A serine on one helix of an acyl carrier protein from Microbispora offers a binder a small polar foothold among largely hydrophobic neighbours. This protein is the target, and the binder is a nanobody of 119 residues.

Target sequence: MDVDALVERINDFIGRHAGHAPESIDTDIFEQGYVSSIFSVNILTWVEKTFGLEVLSEDLRIDNFRTVRSIADFIERKQAASATQ

Starting nanobody: QVQLVESGGGLVQAGGSLRLSCAASGYTSSIGAMGWYRQAPGKERELVAGISIIFDITYYADSVKGRFTISRDNAKNTVYLQMNSLKPEDTAVYYCAAVLYTPDADEYWGQGTQVTVSS

Computed backbone of the complex, before any changes:
């Protein structure tokens, strides 16, 4: 899935929880209060279920999930890694 | 399953302090996050403070920043809410919640503990 399509889906997911989409794809969704630290679990499970990905212990870095852009880049990287294995 | 038991609520004068505790038991190894919600009469329940165990980050509602501190004791599967400089508007039932890092992101809730702040 291309990055623009991922960004739209992620924006929609975050926006449904927060009541409005982040102001930009580089907005820190935790620090700016769009999502709580508790919602971190829901983001991880949503990514795994929606995109059929396995999030490994080494992937559990907040920098992978801090922004809409970082989540999209993470998904694309995991999808590419799956394709080469 | 997970069971959550809150304690530490009570009546306190404005400016005072309370410490809430939430002890988790049962299948606790999958808990990915824990937090405190509150609900005052006639109001919607709101998240007050949370901790992501997965990312080791915290959250505070703007109304409590600088006054409340969430902390966790991993050895006891217990989360605390230290509440300082209490105001009458902090009066509510405080609920502990946990979210499991499982495919369904199952949520568990405590029974709630009453905090009443008198002026």
């Amino acid at each position: 899935m291309d990055v623009d399509a991922l960004v739209e889906r992620i924006n929609d997911f975050i926006g449904r929880h927060a009541g409005h989409a982040p102001e930009s794809i580089d907005t820190d969704i935790f620090e700016q209060g769009y999502v709580s630290s508790i919602f971190s679990v829901n983001i991880l499970t949503w990514v795994e279920k929606t995109f059929g990905l396995e999030v490994l212990s080494e992937d559990l870095r907040i920098d992978n999930f801090r922004t809409v852009r970082s989540i999209a880049d993470f998904i694309e990287r995991k999808q590419a890694a799956s394709a080469t294995q | 399953q997970v069971q959550l038991v809150e304690s530490g609520g009570g009546l306190v004068q404005a400016g005072g302090s309370l410490r809430l505790s939430c002890a988790a038991s049962g299948y606790t190894s999958s808990i990915g996050a824990m937090g405190w919600y509150r609900q005052a009469p006639g109001k919607e329940r709101e998240l007050v403070a949370g901790i992501s165990i997965i990312f080791d980050i915290t959250y505070y509602a703007d109304s409590v920043k600088g006054r409340f501190t969430i902390s966790r004791d991993n050895a006891k599967n217990t989360v605390y809410l230290q509440m300082n400089s209490l105001k009458p508007e902090d009066t509510a039932v405080y609920y502990c919640a946990a979210v499991l890092y499982t495919p369904d992101a199952d949520e568990y809730w405590g029974q709630g503990t009453q905090v009443t702040v008198s002026s």

Every structure here is a model, and whether a change strengthens, weakens or preserves binding is decided by computation, not measurement. Numbering runs sequentially along each chain, not by an antibody scheme, and residues belong to the binder unless assigned to the target.

At the outset, the nanobody's CDR2 loop lies across that serine, target Ser37, while CDR3 reaches toward target Glu48 and Lys49 and framework residues meet target Ile38. Each step alters the parent sequence, meaning the best design up to that point.

The first step combines Ser29Phe, Ser30Arg and Tyr101Arg. Neither CDR1 serine has a steady target contact, whereas Tyr101 in CDR3 lies along target Val41, Leu44, Thr45 and Glu48, hydrogen-bonding to the last. The set is predicted to enhance affinity and becomes the parent sequence. Arg101 forms a salt bridge with target Glu48 and a hydrogen bond to the backbone of target Val55, while Phe29 and Arg30 make no lasting contact. Charge pairing is a plausible cause, but no substitution is tested alone.

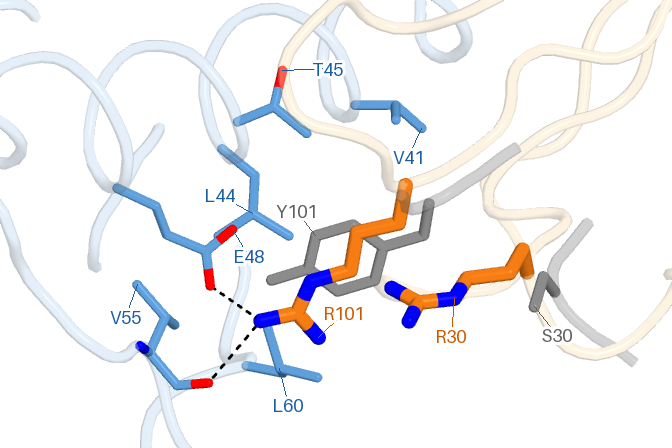
Tyr101Arg and Ser30Arg are shown with target Leu44, Glu48 and Val55, with old side chains gray, new ones orange and target residues blue. These views use one predicted model apiece and draw its polar contacts as dashes; the discussion ignores those that don't recur across predictions.

Next come Gly32His and Ala33Leu in CDR1, where Gly32 grazes target Val41 and Ala33 rests against target Ile38. The binder is predicted to be far looser than the parent sequence, which is retained. The model cannot place this variant reliably, so its contacts are unknown. Both substitutions add bulk where there may be room only for small residues.

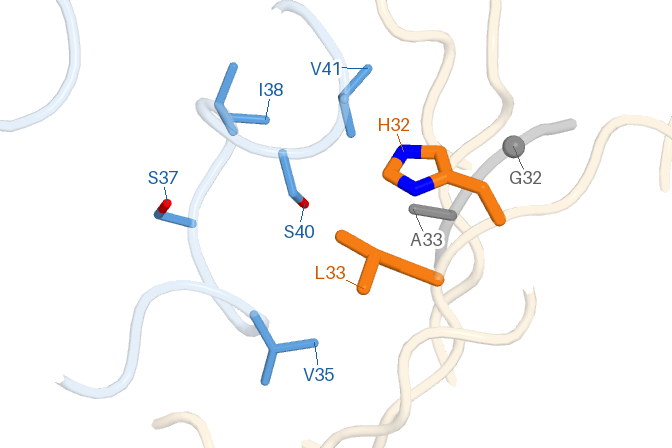
Gly32His and Ala33Leu are shown with target Ser37, Ile38 and Val41.

Tyr59Leu and Arg101Glu replace a CDR2 ring lying against target Ser36 and Ser37 and the arginine paired with target Glu48. Carrying both, the binder is expected to interact far more weakly, and the pair is discarded. Again no dependable binding arrangement emerges. Glu101 would face a like charge, making repulsion a reasonable suspect, although Leu59 may contribute.

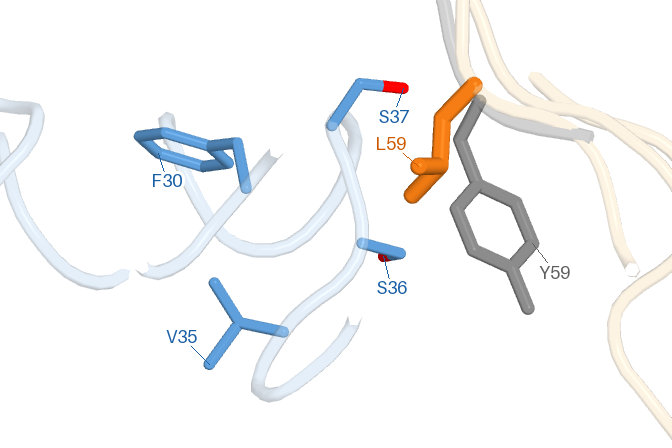
Tyr59Leu, laid onto the parent's pose, is shown with target Ser36 and Ser37.

The following step, Tyr59Ser, removes the same ring from beside target Ser36 and Ser37. Predicted affinity rises above that of the parent sequence, and the substitution is carried forward. Ser59 still touches both serines and adds hydrogen bonds with the side chain and backbone of target Ser37, although Leu47 loses target Ile38. The gain belongs to this lone substitution, probably because a short side chain brings its hydroxyl within bonding distance.

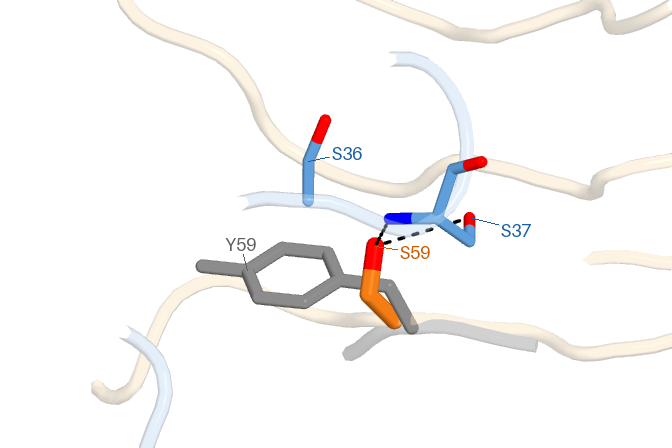
Tyr59Ser is shown with target Ser36 and Ser37.

Thr58Lys, Pro103Asp and Ala105Gln are tried together. Thr58 in CDR2 skims target Ser37; in CDR3, Pro103 skims target Thr45 and Lys49, and Ala105 sits against target Asn42. The combination greatly impairs predicted binding and is dropped. Gln105 gains hydrogen bonds to target Asn42 and Thr45, Lys58 and Asp103 remain peripheral, and Asp104 loses its salt bridge with target Lys49. These contacts do not readily explain so large a fall, but they show that added hydrogen bonds guarantee nothing.

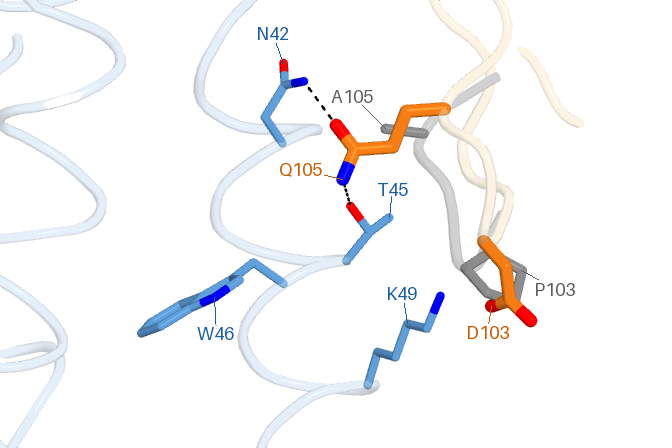
Ala105Gln and Pro103Asp are shown with target Asn42, Thr45 and Lys49.

Phe55Leu is then paired with Arg101Tyr. Phe55 in CDR2 occupies a mostly hydrophobic patch formed by target Ser40, Leu60, Arg61, Ile62 and Phe65, while Arg101 touches target Leu44 and bonds to target Glu48 and Val55. With both in place, the binder is predicted to bind better, and this becomes the parent sequence. Leu55 trades target Ile62 for Leu44, and the restored Tyr101 lies along the helix from target Val41 to Glu48 with its original hydrogen bond. Better nonpolar fit may be responsible, though the credit cannot be divided. Neither the Arg101 salt bridge nor that of Asp104, which also disappears, seems essential.

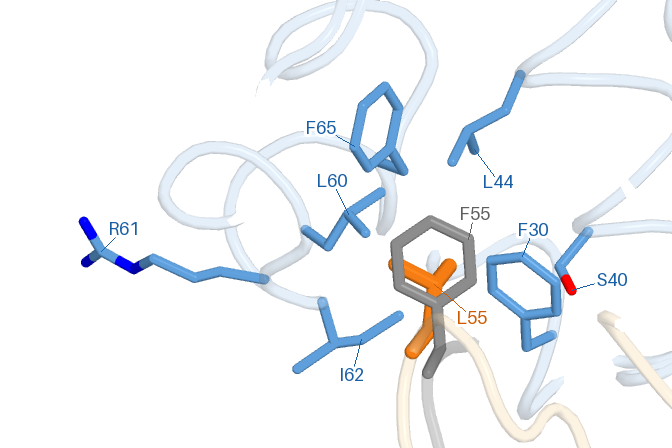
Phe55Leu is shown with target Leu44, Leu60, Ile62 and Phe65.

Ile51Val and Leu55Trp alter a CDR2 residue whose backbone bonds to target Ser37 and the leucine in the hydrophobic patch. The pair is classed as strongly affinity-reducing in the model and is not kept. Val51 preserves the backbone bond, and Trp55 reaches target Phe30 and Ile62 and bonds to the backbone of target Leu60. However, Ser52 loses its hydrogen bond to target Ser40, Ile54 loses target Val41, and Ser59 sits less snugly against target Ser37. The large indole may displace the rest of the loop.

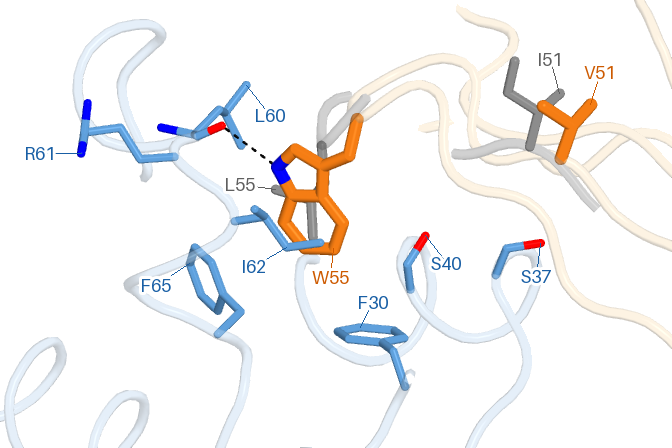
Leu55Trp and Ile51Val are shown with target Phe30, Ser37, Ser40 and Leu60.

Gly50Lys gives a side chain to a CDR2 residue that hydrogen-bonds to target Ser37 through its backbone. The predicted binder is far looser, so glycine stays. Lys50 presses against target Ser37 and Ile38, but the backbone bonds from positions 50 and 51 vanish, as do the bond from Ser59 to the target backbone and the contact of Tyr37 with target Ile38. Glycine probably allows a close approach that a long side chain obstructs.

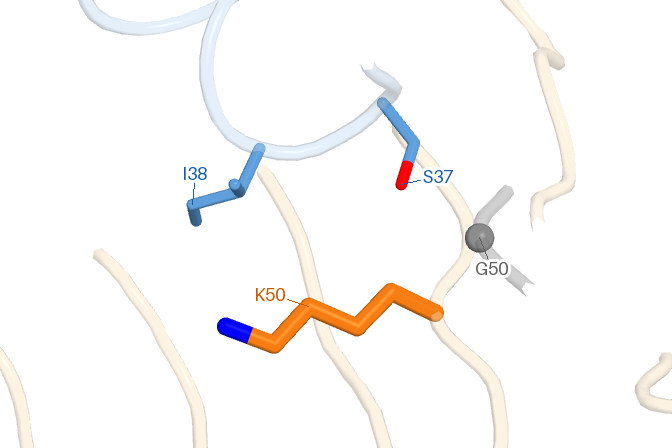
Gly50Lys is shown with target Ser37 and Ile38.

Leu100Met and Pro103Ser change CDR3 residues that only brush the target, the former at Val41 and the latter at Thr45 and Lys49. The modelled interaction roughly matches that of the parent sequence, which remains in place. Met100 stays marginal, Ser103 gains a backbone hydrogen bond with target Lys49, and Tyr101 loses its close fit against target Glu48. These changes may offset each other or simply matter little.

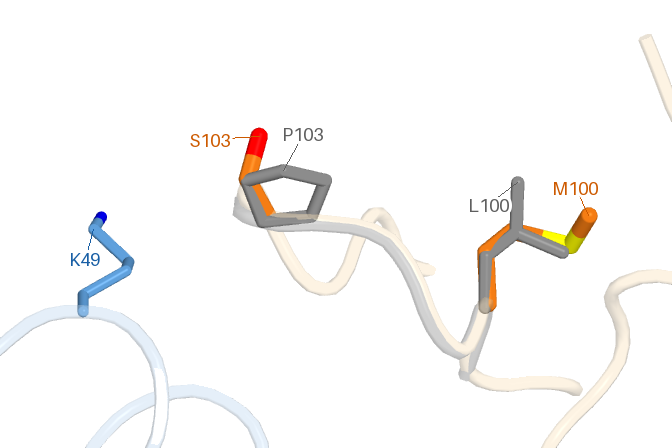
Pro103Ser and Leu100Met are shown with target Lys49.

Another step joins Ile54Phe, Ser59Lys and Ala105Lys. Ile54 in CDR2 lies against target Val41 and Leu44, Ser59 bonds to target Ser37, and Ala105 now only skirts target Val41, Asn42 and Thr45. Predicted affinity sinks far below that of the parent sequence, and the set is abandoned. No trustworthy pose is found. Lysine is unlikely to reproduce the short-range bonds of Ser59, but any of the substitutions could be at fault.

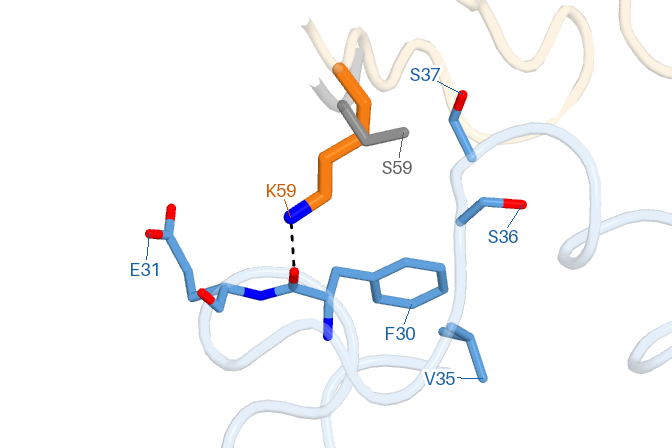
Ser59Lys is shown with target Phe30, Ser36 and Ser37.

Ile54Phe returns with Pro103Asp and Asp104Tyr, replacing the isoleucine against target Val41 and Leu44 and two CDR3 residues lightly touching target Lys49. This combination impairs predicted binding and is also set aside. Phe54 keeps target Leu44 but exchanges Val41 for Leu60, while Asp103 and Tyr104 stay at the rim. Thr102 gains a backbone hydrogen bond with target Thr45. A flat ring may suit target Val41 less well than branched isoleucine does, though that effect is not isolated.

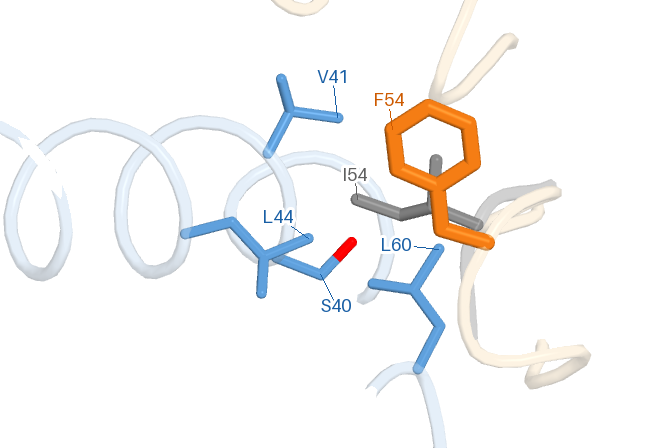
Ile54Phe is shown with target Val41, Leu44 and Leu60.

Asp56Gly removes a CDR2 side chain with no steady target contact. The binder is predicted to bind about as well as before, and the parent sequence stands. Gly56 is equally detached, suggesting that the aspartate contributes little even though its neighbours lie in the interface.

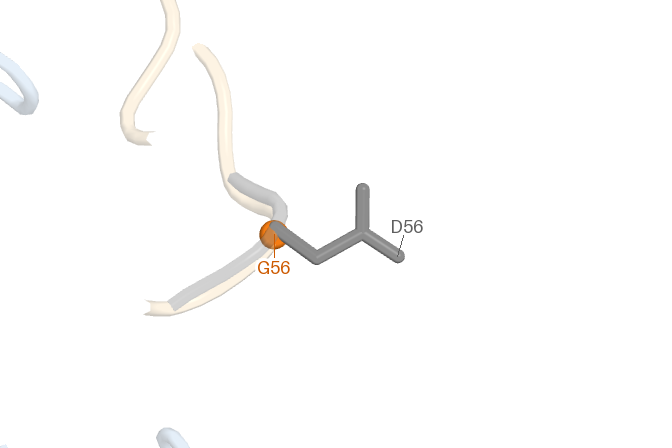
Asp56Gly is shown with no target residue close enough to draw.

Gly35Val and Asp104Arg replace a CDR1 glycine just touching target Ile38 and an aspartate just touching target Lys49. The computed effect is strongly affinity-reducing, and neither is adopted. Val35 now meets target Ile38, but Tyr37 loses it, and both the Ile51 backbone bond and the Ile57 contact with target Ser37 disappear. Arg104 makes no steady contact. Valine may act as a wedge, and arginine may be repelled by target Lys49.

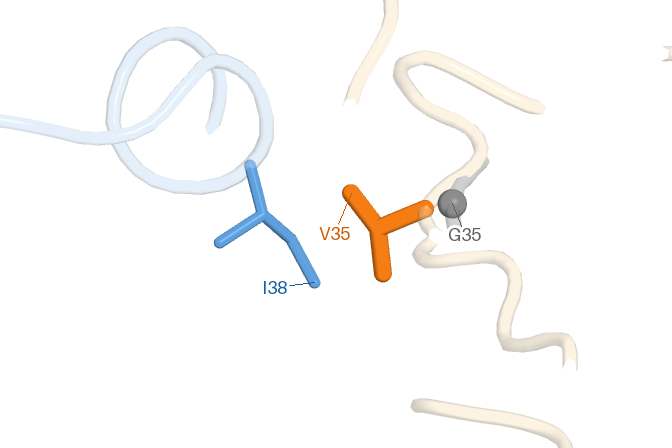
Gly35Val is shown with target Ile38.

Ile51Lys, Ile54Leu and Ile57Phe all fall in CDR2. Ile51 bonds through its backbone to target Ser37, Ile54 contacts target Val41 and Leu44, and Ile57 lies against target Phe30, Ser37 and Ile62. The predicted binder is far looser, leaving the parent sequence unchanged. Lys51 and Phe57 keep their predecessors' partners, while Leu54 loses target Val41, and Asp104 even regains its salt bridge. The contacts hardly account for the size of the loss; lysine may disturb the nanobody's own packing.

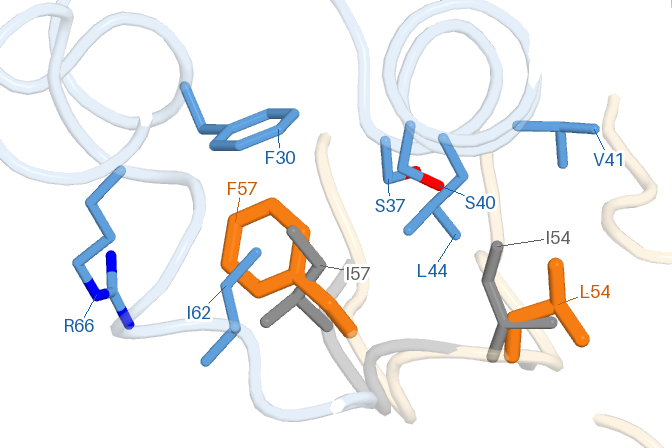
Ile57Phe and Ile54Leu are shown with target Phe30, Val41, Leu44 and Ile62.

Ile57Val, Thr58Ile and Pro103Arg shorten the side chain against target Phe30, Ser37 and Ile62 and change marginal residues near target Ser37 and Lys49. Carrying them, the binder is expected to interact more weakly, and they are not retained. Val57 no longer reaches target Phe30, Ile58 remains marginal, and Arg103 lies against target Lys49. Either the lost hydrophobic contact or the adjacent positive charges could be responsible.

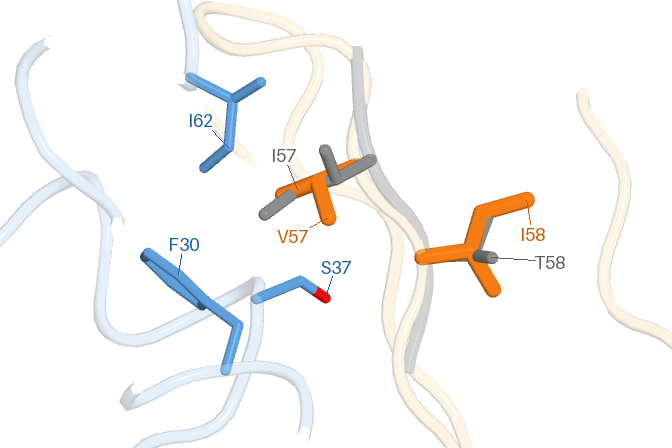
Ile57Val and Thr58Ile are shown with target Phe30, Ser37 and Ile62.

Leu55Trp, Ser59Gln and Leu100Gly replace the leucine in the hydrophobic patch, the serine bonded to target Ser37, and a leucine grazing target Val41. Predicted affinity falls far below that of the parent sequence, which is kept. The variant cannot be positioned with confidence. Enlarging positions 55 and 59 may crowd CDR2, and glycine may loosen CDR3.

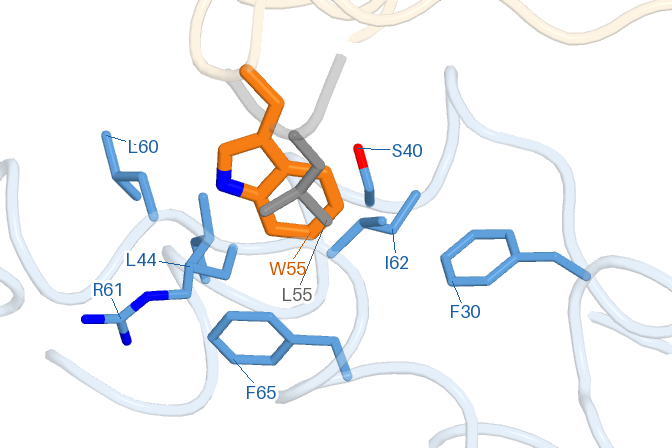
Leu55Trp is shown with target Phe30, Leu44, Leu60 and Phe65.

The best design overall comes from the sixth step and carries Ser29Phe, Ser30Arg, Phe55Leu and Tyr59Ser, with position 101 back to tyrosine. It is predicted to bind far better than the starting nanobody, through a confidently modelled interface.

Final nanobody: QVQLVESGGGLVQAGGSLRLSCAASGYTFRIGAMGWYRQAPGKERELVAGISIILDITSYADSVKGRFTISRDNAKNTVYLQMNSLKPEDTAVYYCAAVLYTPDADEYWGQGTQVTVSS

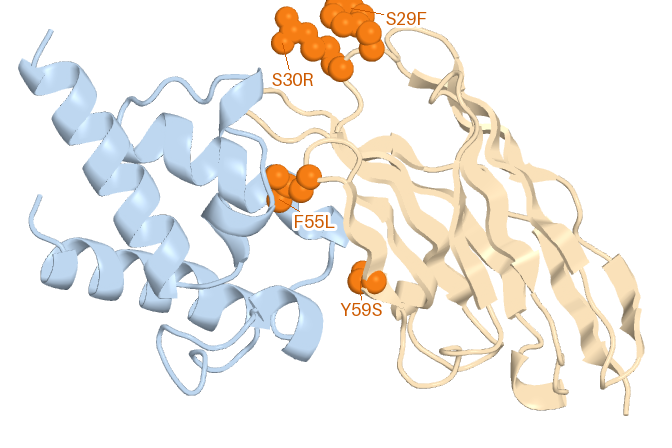
The final complex is shown with the target pale blue, the binder pale orange and side chains differing from the start as orange spheres.

The predictions favor a close polar fit around target Ser37, supplied by the backbones of Gly50 and Ile51 and by a serine at position 59, with Ser52 bonding to target Ser40. The clearest evidence, from single substitutions, supports serine at 59 and glycine at 50. Around this centre they favor medium-sized aliphatic side chains: Ile54 against target Val41 and Leu44, Leu55 among target Leu44, Leu60 and Phe65, and Ile57 reaching target Phe30. Ala33, Tyr37 and Val99 cover target Ile38. Position 101 suits a residue that lies along the helix and bonds to target Glu48, as both tyrosine and arginine do.

The predictions argue against lysine at 50 and, less certainly because the substitutions come in groups, against added bulk at 32, 33 and 35, phenylalanine at 54, tryptophan at 55, long side chains at 59 and negative charge at 101. New contacts at the rim bring no clear predicted benefit, so preserving the fit around target Ser37 and Ile38 comes first.